Scientist: How does a binder cover hydrophobic side chains scattered among amides and charges without stranding those polar groups? That is the problem at this largely helical site on a DUF1232 domain-containing protein from a Marinimicrobia bacterium.

The target is MNIQENIVTLTQEDKVKYQNQIHGFDLSKKTELMKSVPEKLNGLIQKDTLNSIQVQLINDLVQLYKLLEDNPNMDEEIQKKILFALDYFSNVDDEIPDTIPVFGLLDDLAVIKWIVKGLKGTLQKKVLS

The starting minibinder, of 75 residues, is QSDDREAEAEGYFMMFSDLSELIDEDLLSDENFSKVIRALLNALVAYLLNGNEEDPEEIEELMEELIELIEEYQQ

This is the structural model for those sequences.
């Protein structure tokens, strides 16, 4: 069964809303977010059970964090996209119970996958330039 | 020189991204697989926290073991 057909897709209205939030993202939060995200990822990993959505989410967040850490002079709008994704994760994961609500994690994964997909195009242009 | 190491590290993260899409609930229910994936995730997060102090060879070994387990279950 193709799991991709079950992933929540963002509406056009959602994308506009998140683009506005990305554009207005406060870059001064970068240091705090980069300090807190690995701790929250570690907490997620230490739970008694891991599901496939959690594994994908952790992998995507690790990639985004690494990209931001390795490229401190990256275009500010790209930095804001990554920071928005990290902040989005940080606001939701603090209250994940043993019976994690599927819709909550699917929403996180949808937003983060959308950002990762957009950045893969940017990374390809950077390499080919 | 530094490009080769950076490209190699980026390759491991990209490879894990592809692998994560193949992991399903049946595979995660296997105790051995669960231990390997947990070790890999812990190693990746430790790399984020400590950077160059981490041993990339451990990540490589865990990735290889993970791939073998996935291939075994998909056959």
């Amino acid at each position: 069964m193709n799991i991709q057909e079950n992933i929540v897709t963002l509406t056009q209205e959602d994308k506009v809303k998140y683009q506005n939030q990305i554009h207005g993202f406060d870059l001064s939060k970068k240091t705090e977010l980069m300090k807190s995200v690995p701790e929250k990822l570690n907490g997620l990993i230490q739970k008694d059970t891991l599901n496939s959505i959690q594994v994908q989410l952790i992998n995507d967040l690790v990639q985004l964090y690494k990209l931001l850490e390795d490229n401190p002079n990256m275009d500010e709008e790209i930095q804001k996209k990554i920071l928005f994704a990290l902040d989005y994760f940080s606001n939701v994961d603090d209250e994940i119970p043993d019976t994690i609500p599927v819709f909550g994690l699917l929403d996180d994964l949808a937003v983060i996958k959308w950002i990762v997909k957009g950045l893969k195009g940017t990374l390809q242009k950077k390499v080919l330039s | 020189q530094s490009d080769d190491r950076e490209a190699e590290a980026e390759g491991y993260f990209m490879m894990f991204s592809d692998l994560s899409e193949l992991i399903d609930e049946d595979l995660l229910s296997d105790e051995n697989f669960s231990k390997v994936i947990r070790a890999l995730l812990n190693a990746l997060v430790a790399y984020l926290l400590n950077g160059n102090e981490e041993d990339p060879e451990e990540i490589e070994e865990l990735m290889e073991e993970l791939i073998e387990l996935i291939e075994e279950y998909q056959q």

Colleague: The structures and binding effects here all come from computational prediction, not laboratory measurement. Each variant is built on the current lead and replaces it only if it improves on it. Mutations always refer to the binder.

Scientist: What does S17L/L48N do?

Colleague: It is predicted to be deleterious, with no reliable placement on the target. Originally, S17 in helix 1 hydrogen-bonds to target N59 and Q63, while L48 in helix 3 rests against target V62, Y65 and K66. Either polarity reversal could be responsible.

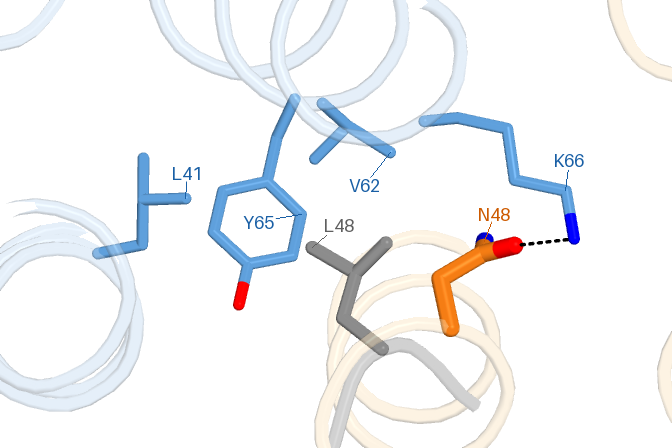
L48N beside target L41, V62, Y65 and K66, with the old side chain gray, the new orange and target residues blue. These views use one predicted model apiece and draw its polar contacts as dashes; the text goes by what most predictions agree on, which may be fewer bonds.

Scientist: And N42L/L49Y, in helix 3?

Colleague: The predicted effect is strongly negative, leaving the binding geometry uncertain. Leucine cannot reproduce binder N42's hydrogen bond to target Q46, and tyrosine may be too bulky where L49 meets target P38.

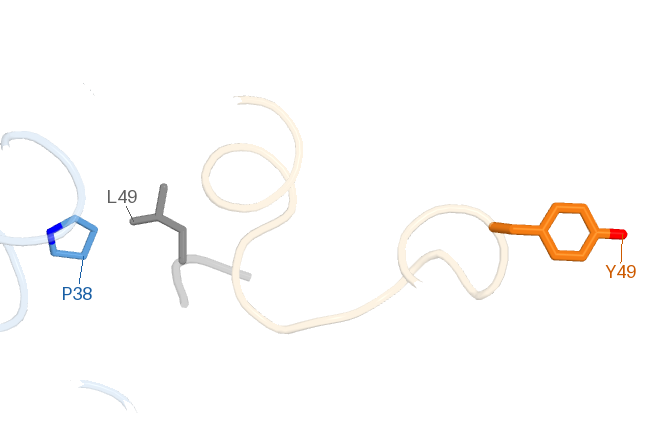
L49Y near target P38, with the variant superimposed on the earlier pose.

Scientist: What about E6D?

Colleague: It is predicted to be neutral. The shorter acid in helix 1 no longer sits near the like-charged target D70, but binder S17 loses its hydrogen bond to target N59. The lead keeps E6.

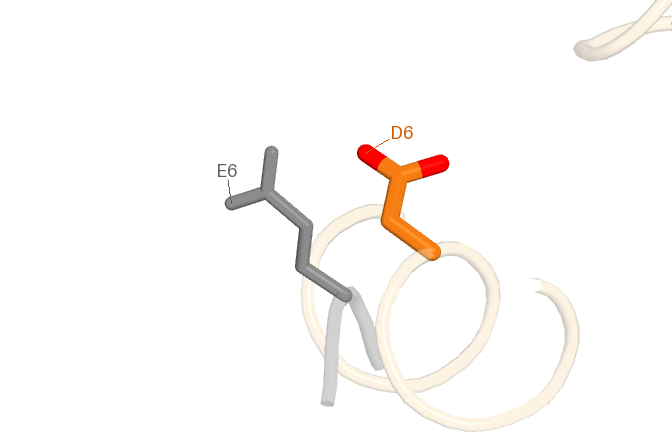
E6D with the old binder overlaid on the new pose and no target residue close enough to draw.

Scientist: How does E21K/Y47I fare?

Colleague: It is a poorer predicted binder and cannot be placed confidently. Binder E21 and Y47 only graze target K113 and K66, respectively, so the contacts don't explain this.

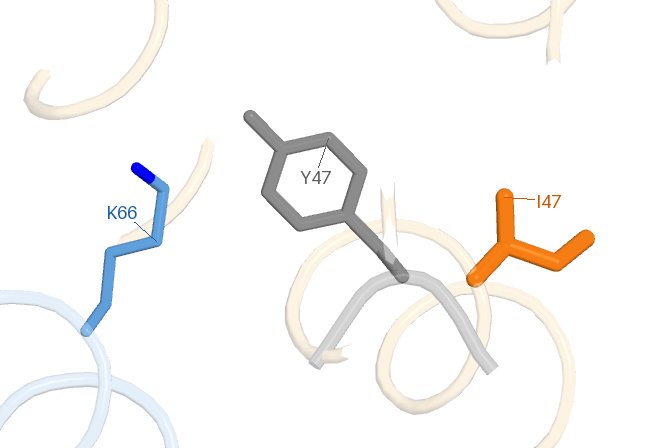
Y47I near target K66, with the variant superimposed on the earlier pose.

Scientist: And S20A, in helix 1?

Colleague: It is predicted to be beneficial and becomes the current lead. Serine only brushes target V55, Q56 and N59, whereas alanine settles against N59. Removing a poorly paired hydroxyl probably makes burial cheaper, even though binder S17 loses its hydrogen bond to target Q63.

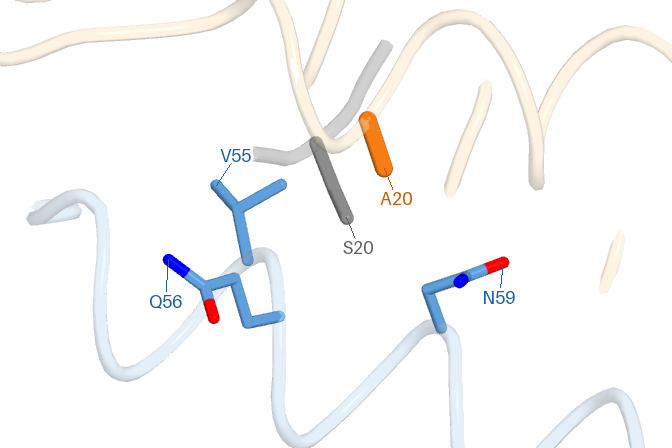
S20A beside target V55, Q56 and N59.

Scientist: What happens with R38F/L48F?

Colleague: The pair is predicted to be severely damaging, and no dependable pose emerges. R38, in helix 3, hydrogen-bonds to the target backbone at I45, K47 and D48, which a phenyl ring cannot do. The other ring may fit L48's site poorly.

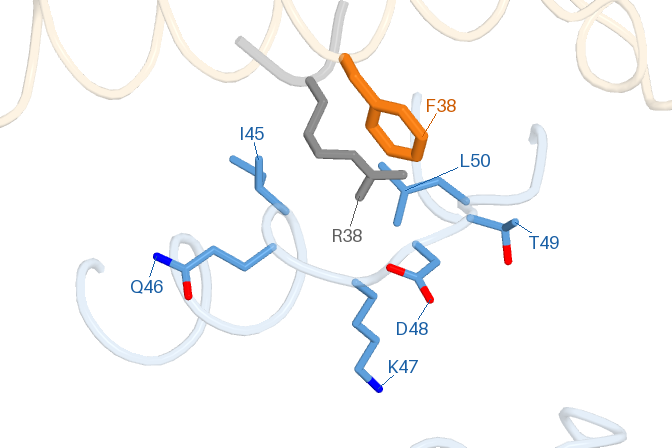
R38F beside the target stretch from I45 to L50.

Scientist: And L41A/N42S?

Colleague: This is a far poorer predicted binder, again without a trustworthy pose. It trims the leucine lying against target I45 and I58 and shortens the side chain reaching target Q46. This variant cannot separate the two effects.

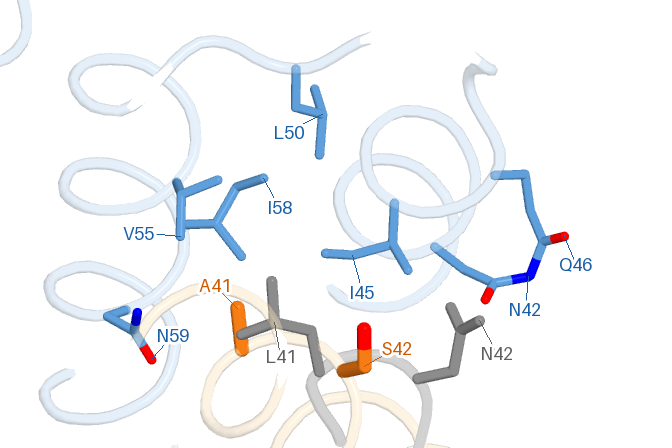
L41A/N42S with nearby target residues, including I45, Q46 and I58.

Scientist: What does R38K do?

Colleague: It is predicted to be tolerated, without a gain, so R38 stays. Lysine keeps the backbone hydrogen bond to target D48 and lies against target I45 and L50. That packing may offset the lost hydrogen bonds, including the one from binder N42 to target Q46.

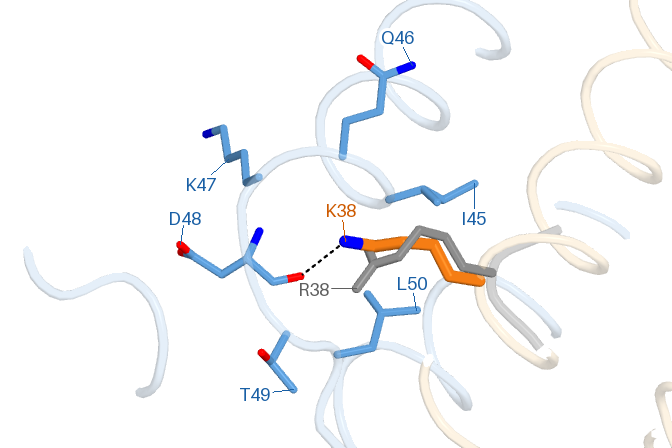
R38K beside target I45 through L50.

Scientist: And R38Y?

Colleague: The predicted effect is negative. Tyrosine packs against target I45, D48 and L50 and hydrogen-bonds to the backbone at K47, D48 and L50, so its contacts offer no clear explanation. Since lysine is tolerated, positive charge or flexibility may matter here.

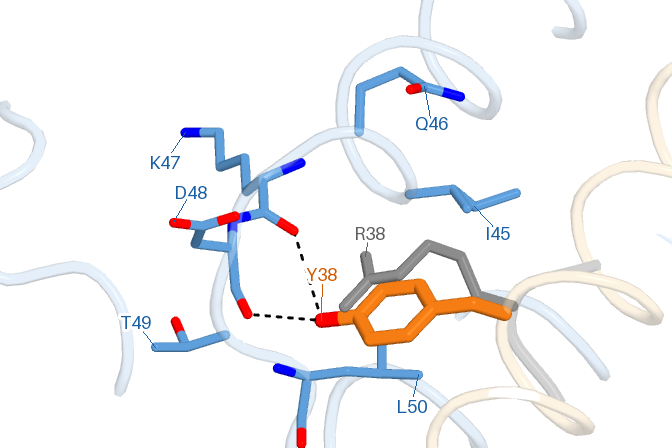
R38Y beside target I45 through L50.

Scientist: What about F13V, in helix 1?

Colleague: It is predicted to be highly deleterious. F13 spans target V62 and K66, and its backbone hydrogen-bonds to target Q63. Valine keeps only V62, presumably because it is too short to cover the lysine's hydrocarbon stem too.

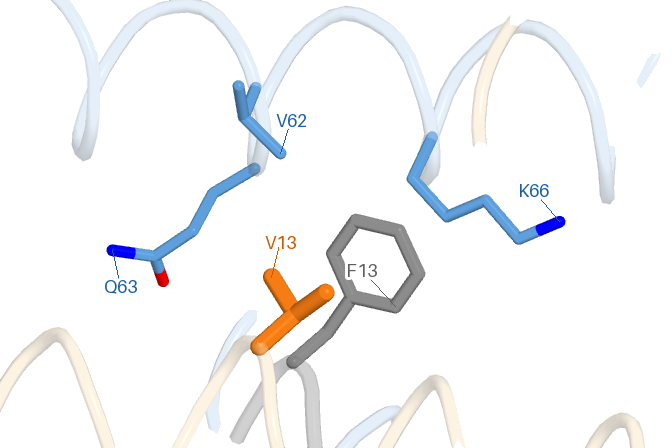
F13V facing target V62, Q63 and K66.

Scientist: And F16Y, a turn along?

Colleague: That gives a poorer predicted binder. The ring moves from target N59 to Q63 and the pose shifts. Binder E10 gains a salt bridge to target K126, but F13 loses its contacts with target V62 and Q63. The added hydroxyl may not fit the original arrangement.

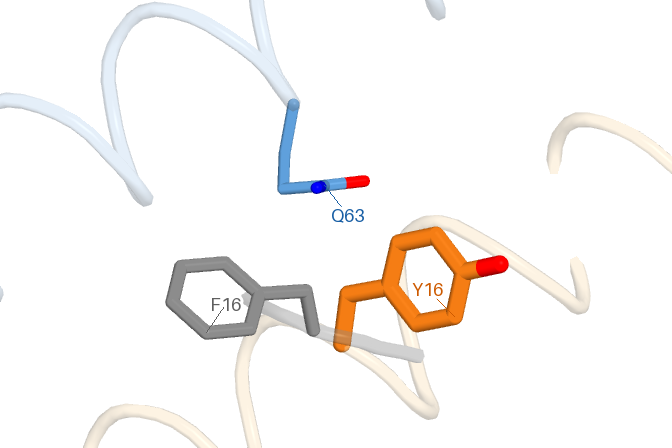
F16Y near target Q63, with the old binder overlaid on the new pose.

Scientist: How about F13L/L48I?

Colleague: It is predicted to be damaging. L13 still reaches target V62, Q63 and K66, but I48 misses target Y65, and binder A20 leaves target N59. Both replacements are hydrophobic, which suggests that shape matters too, though neither can be blamed alone.

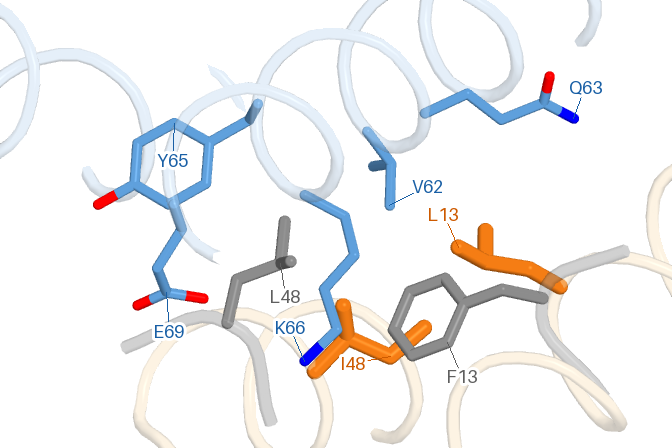
F13L/L48I among target V62, Q63, Y65, K66 and E69.

Scientist: What comes of I37V/L41M, in helix 3?

Colleague: Its predicted effect is negative. I37 only skims target L50, while valine meets L50 and V55. Methionine adds those same two to leucine's target partners, I45 and I58. The extra contacts don't explain the decline, although immobilizing a flexible methionine may carry a cost.

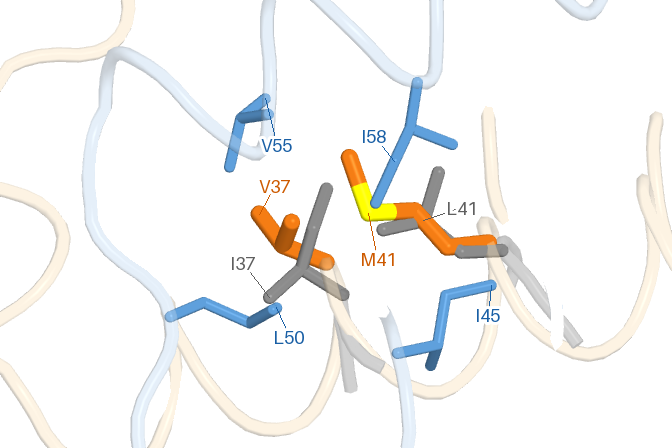
I37V/L41M beside target I45, L50, V55 and I58.

Scientist: And E10S/L28I?

Colleague: It is predicted to be neutral and is not kept. Serine gives up a salt bridge to target K66 but also removes an acid near target D70, changes that may cancel. In helix 2, isoleucine keeps target N51 while trading S52 and V55 for L50.

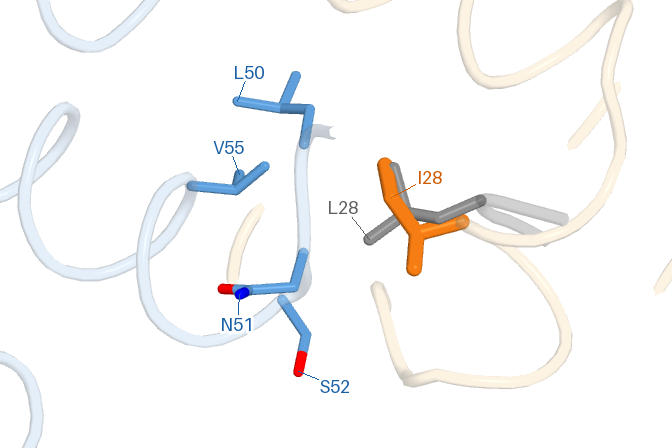
L28I beside target L50, N51, S52 and V55.

Scientist: What about Q1S/E25D?

Colleague: It is predicted to be advantageous, so both mutations join S20A in the current lead. In helix 2, D25 retains the hydrogen bonds to target S52's backbone and side chain but drops the packing against target N51. A shorter acid may make those bonds with less loss of freedom. Position 1 has no stable target contact either way, but its contribution cannot be excluded.

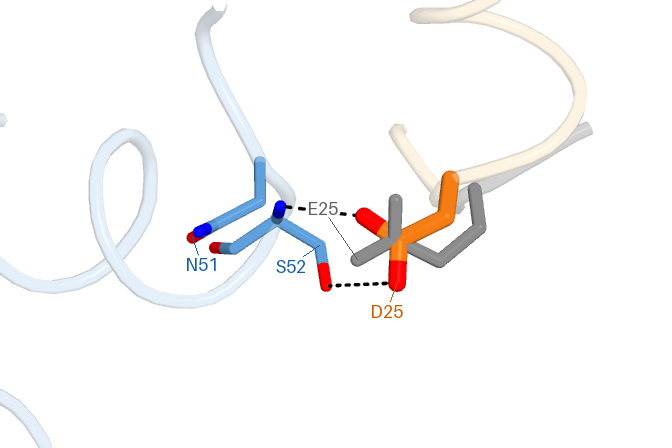
E25D beside target N51 and S52.

Scientist: And Y47F/L48F?

Colleague: This is a poorer predicted binder. F47 loses tyrosine's faint contact with target K66, while F48 keeps K66 but loses target V62 and Y65. The ring probably cannot sit where leucine does, though the mutations are not separated.

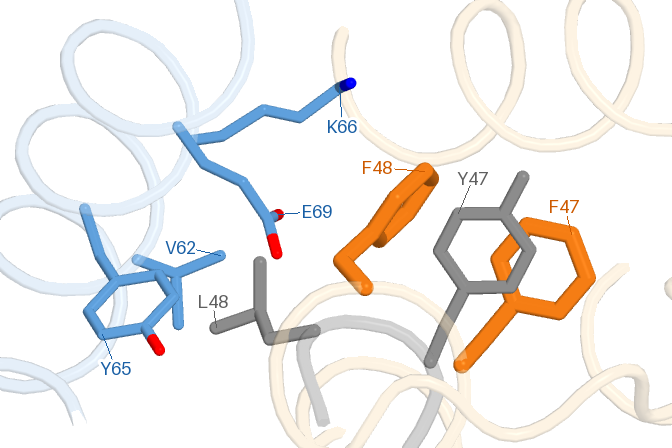
Y47F/L48F near target V62, Y65, K66 and E69.

Scientist: What does E10D/L49M do?

Colleague: The predicted effect is positive, and both enter the current lead. In the preceding lead E10 only brushes target K66, whereas D10 forms a salt bridge with it, despite lying near target D70. M49 covers target P38 as leucine does. The bridge is a plausible cause, but either mutation could contribute.

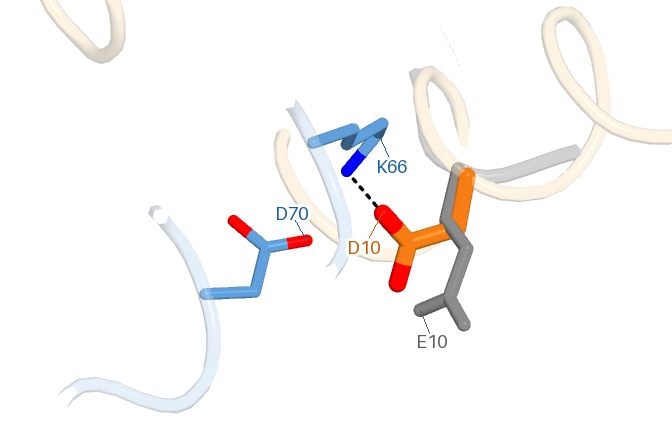
E10D near target K66 and D70.

Scientist: And L41A/L66A?

Colleague: It is predicted to be tolerated, and the lead stands. A41 keeps target I45 but loses I58, while binder I37 gains target L50. Binder position 66, in helix 4, makes no lasting contact. This hints that the damage from L41A/N42S involves N42S or the combination, although the backgrounds differ.

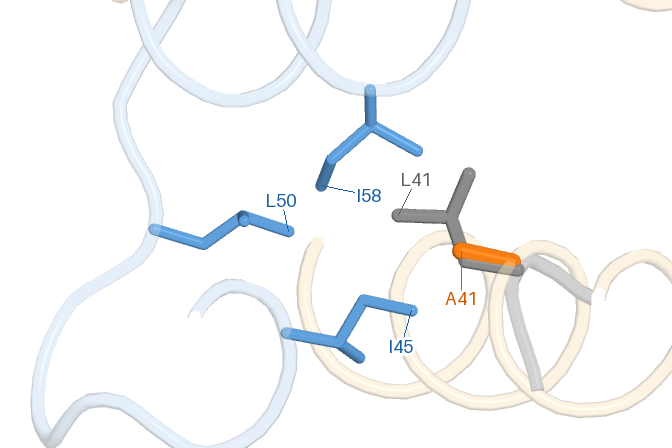
L41A beside target I45, L50 and I58.

Scientist: Which design is best overall?

Colleague: The one carrying Q1S/E10D/S20A/E25D/L49M, a far better predicted binder than the start, with a confidently modelled interface.

Its sequence is SSDDREAEADGYFMMFSDLAELIDDDLLSDENFSKVIRALLNALVAYLMNGNEEDPEEIEELMEELIELIEEYQQ

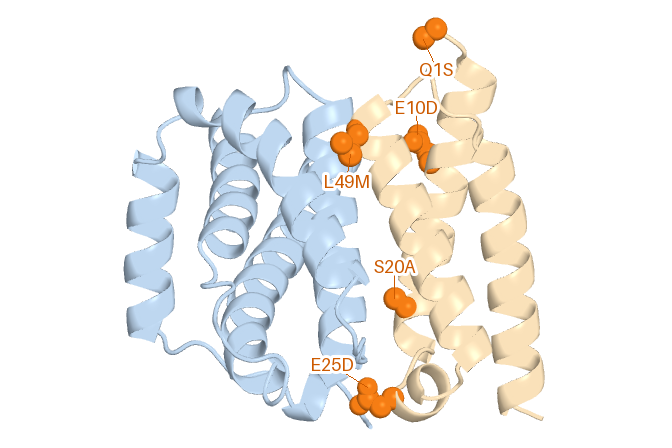
The final complex, with the target pale blue, the binder pale orange and side chains that differ from the start as orange spheres.

Scientist: So what does this target want from a binder?

Colleague: The predictions favor closely fitted nonpolar side chains: F13 and L48 over target V62 and K66, and F16 and a small A20 against target N59. Binder V45 and M49 cover target P38, while binder L41 meets target I45 and I58, although alanine can be tolerated there.

Around these, they favor polar groups with partners: arginine or lysine at binder position 38 for the target's loop backbone, S17 for target N59 and, less certainly because each arrives with another mutation, D25 for target S52 and D10 for target K66.

They argue against valine at binder position 13 and aromatics at 38, and against adding a hydroxyl at 16. Replacing binder L48 or N42 also looks risky, though that evidence comes only from paired mutations.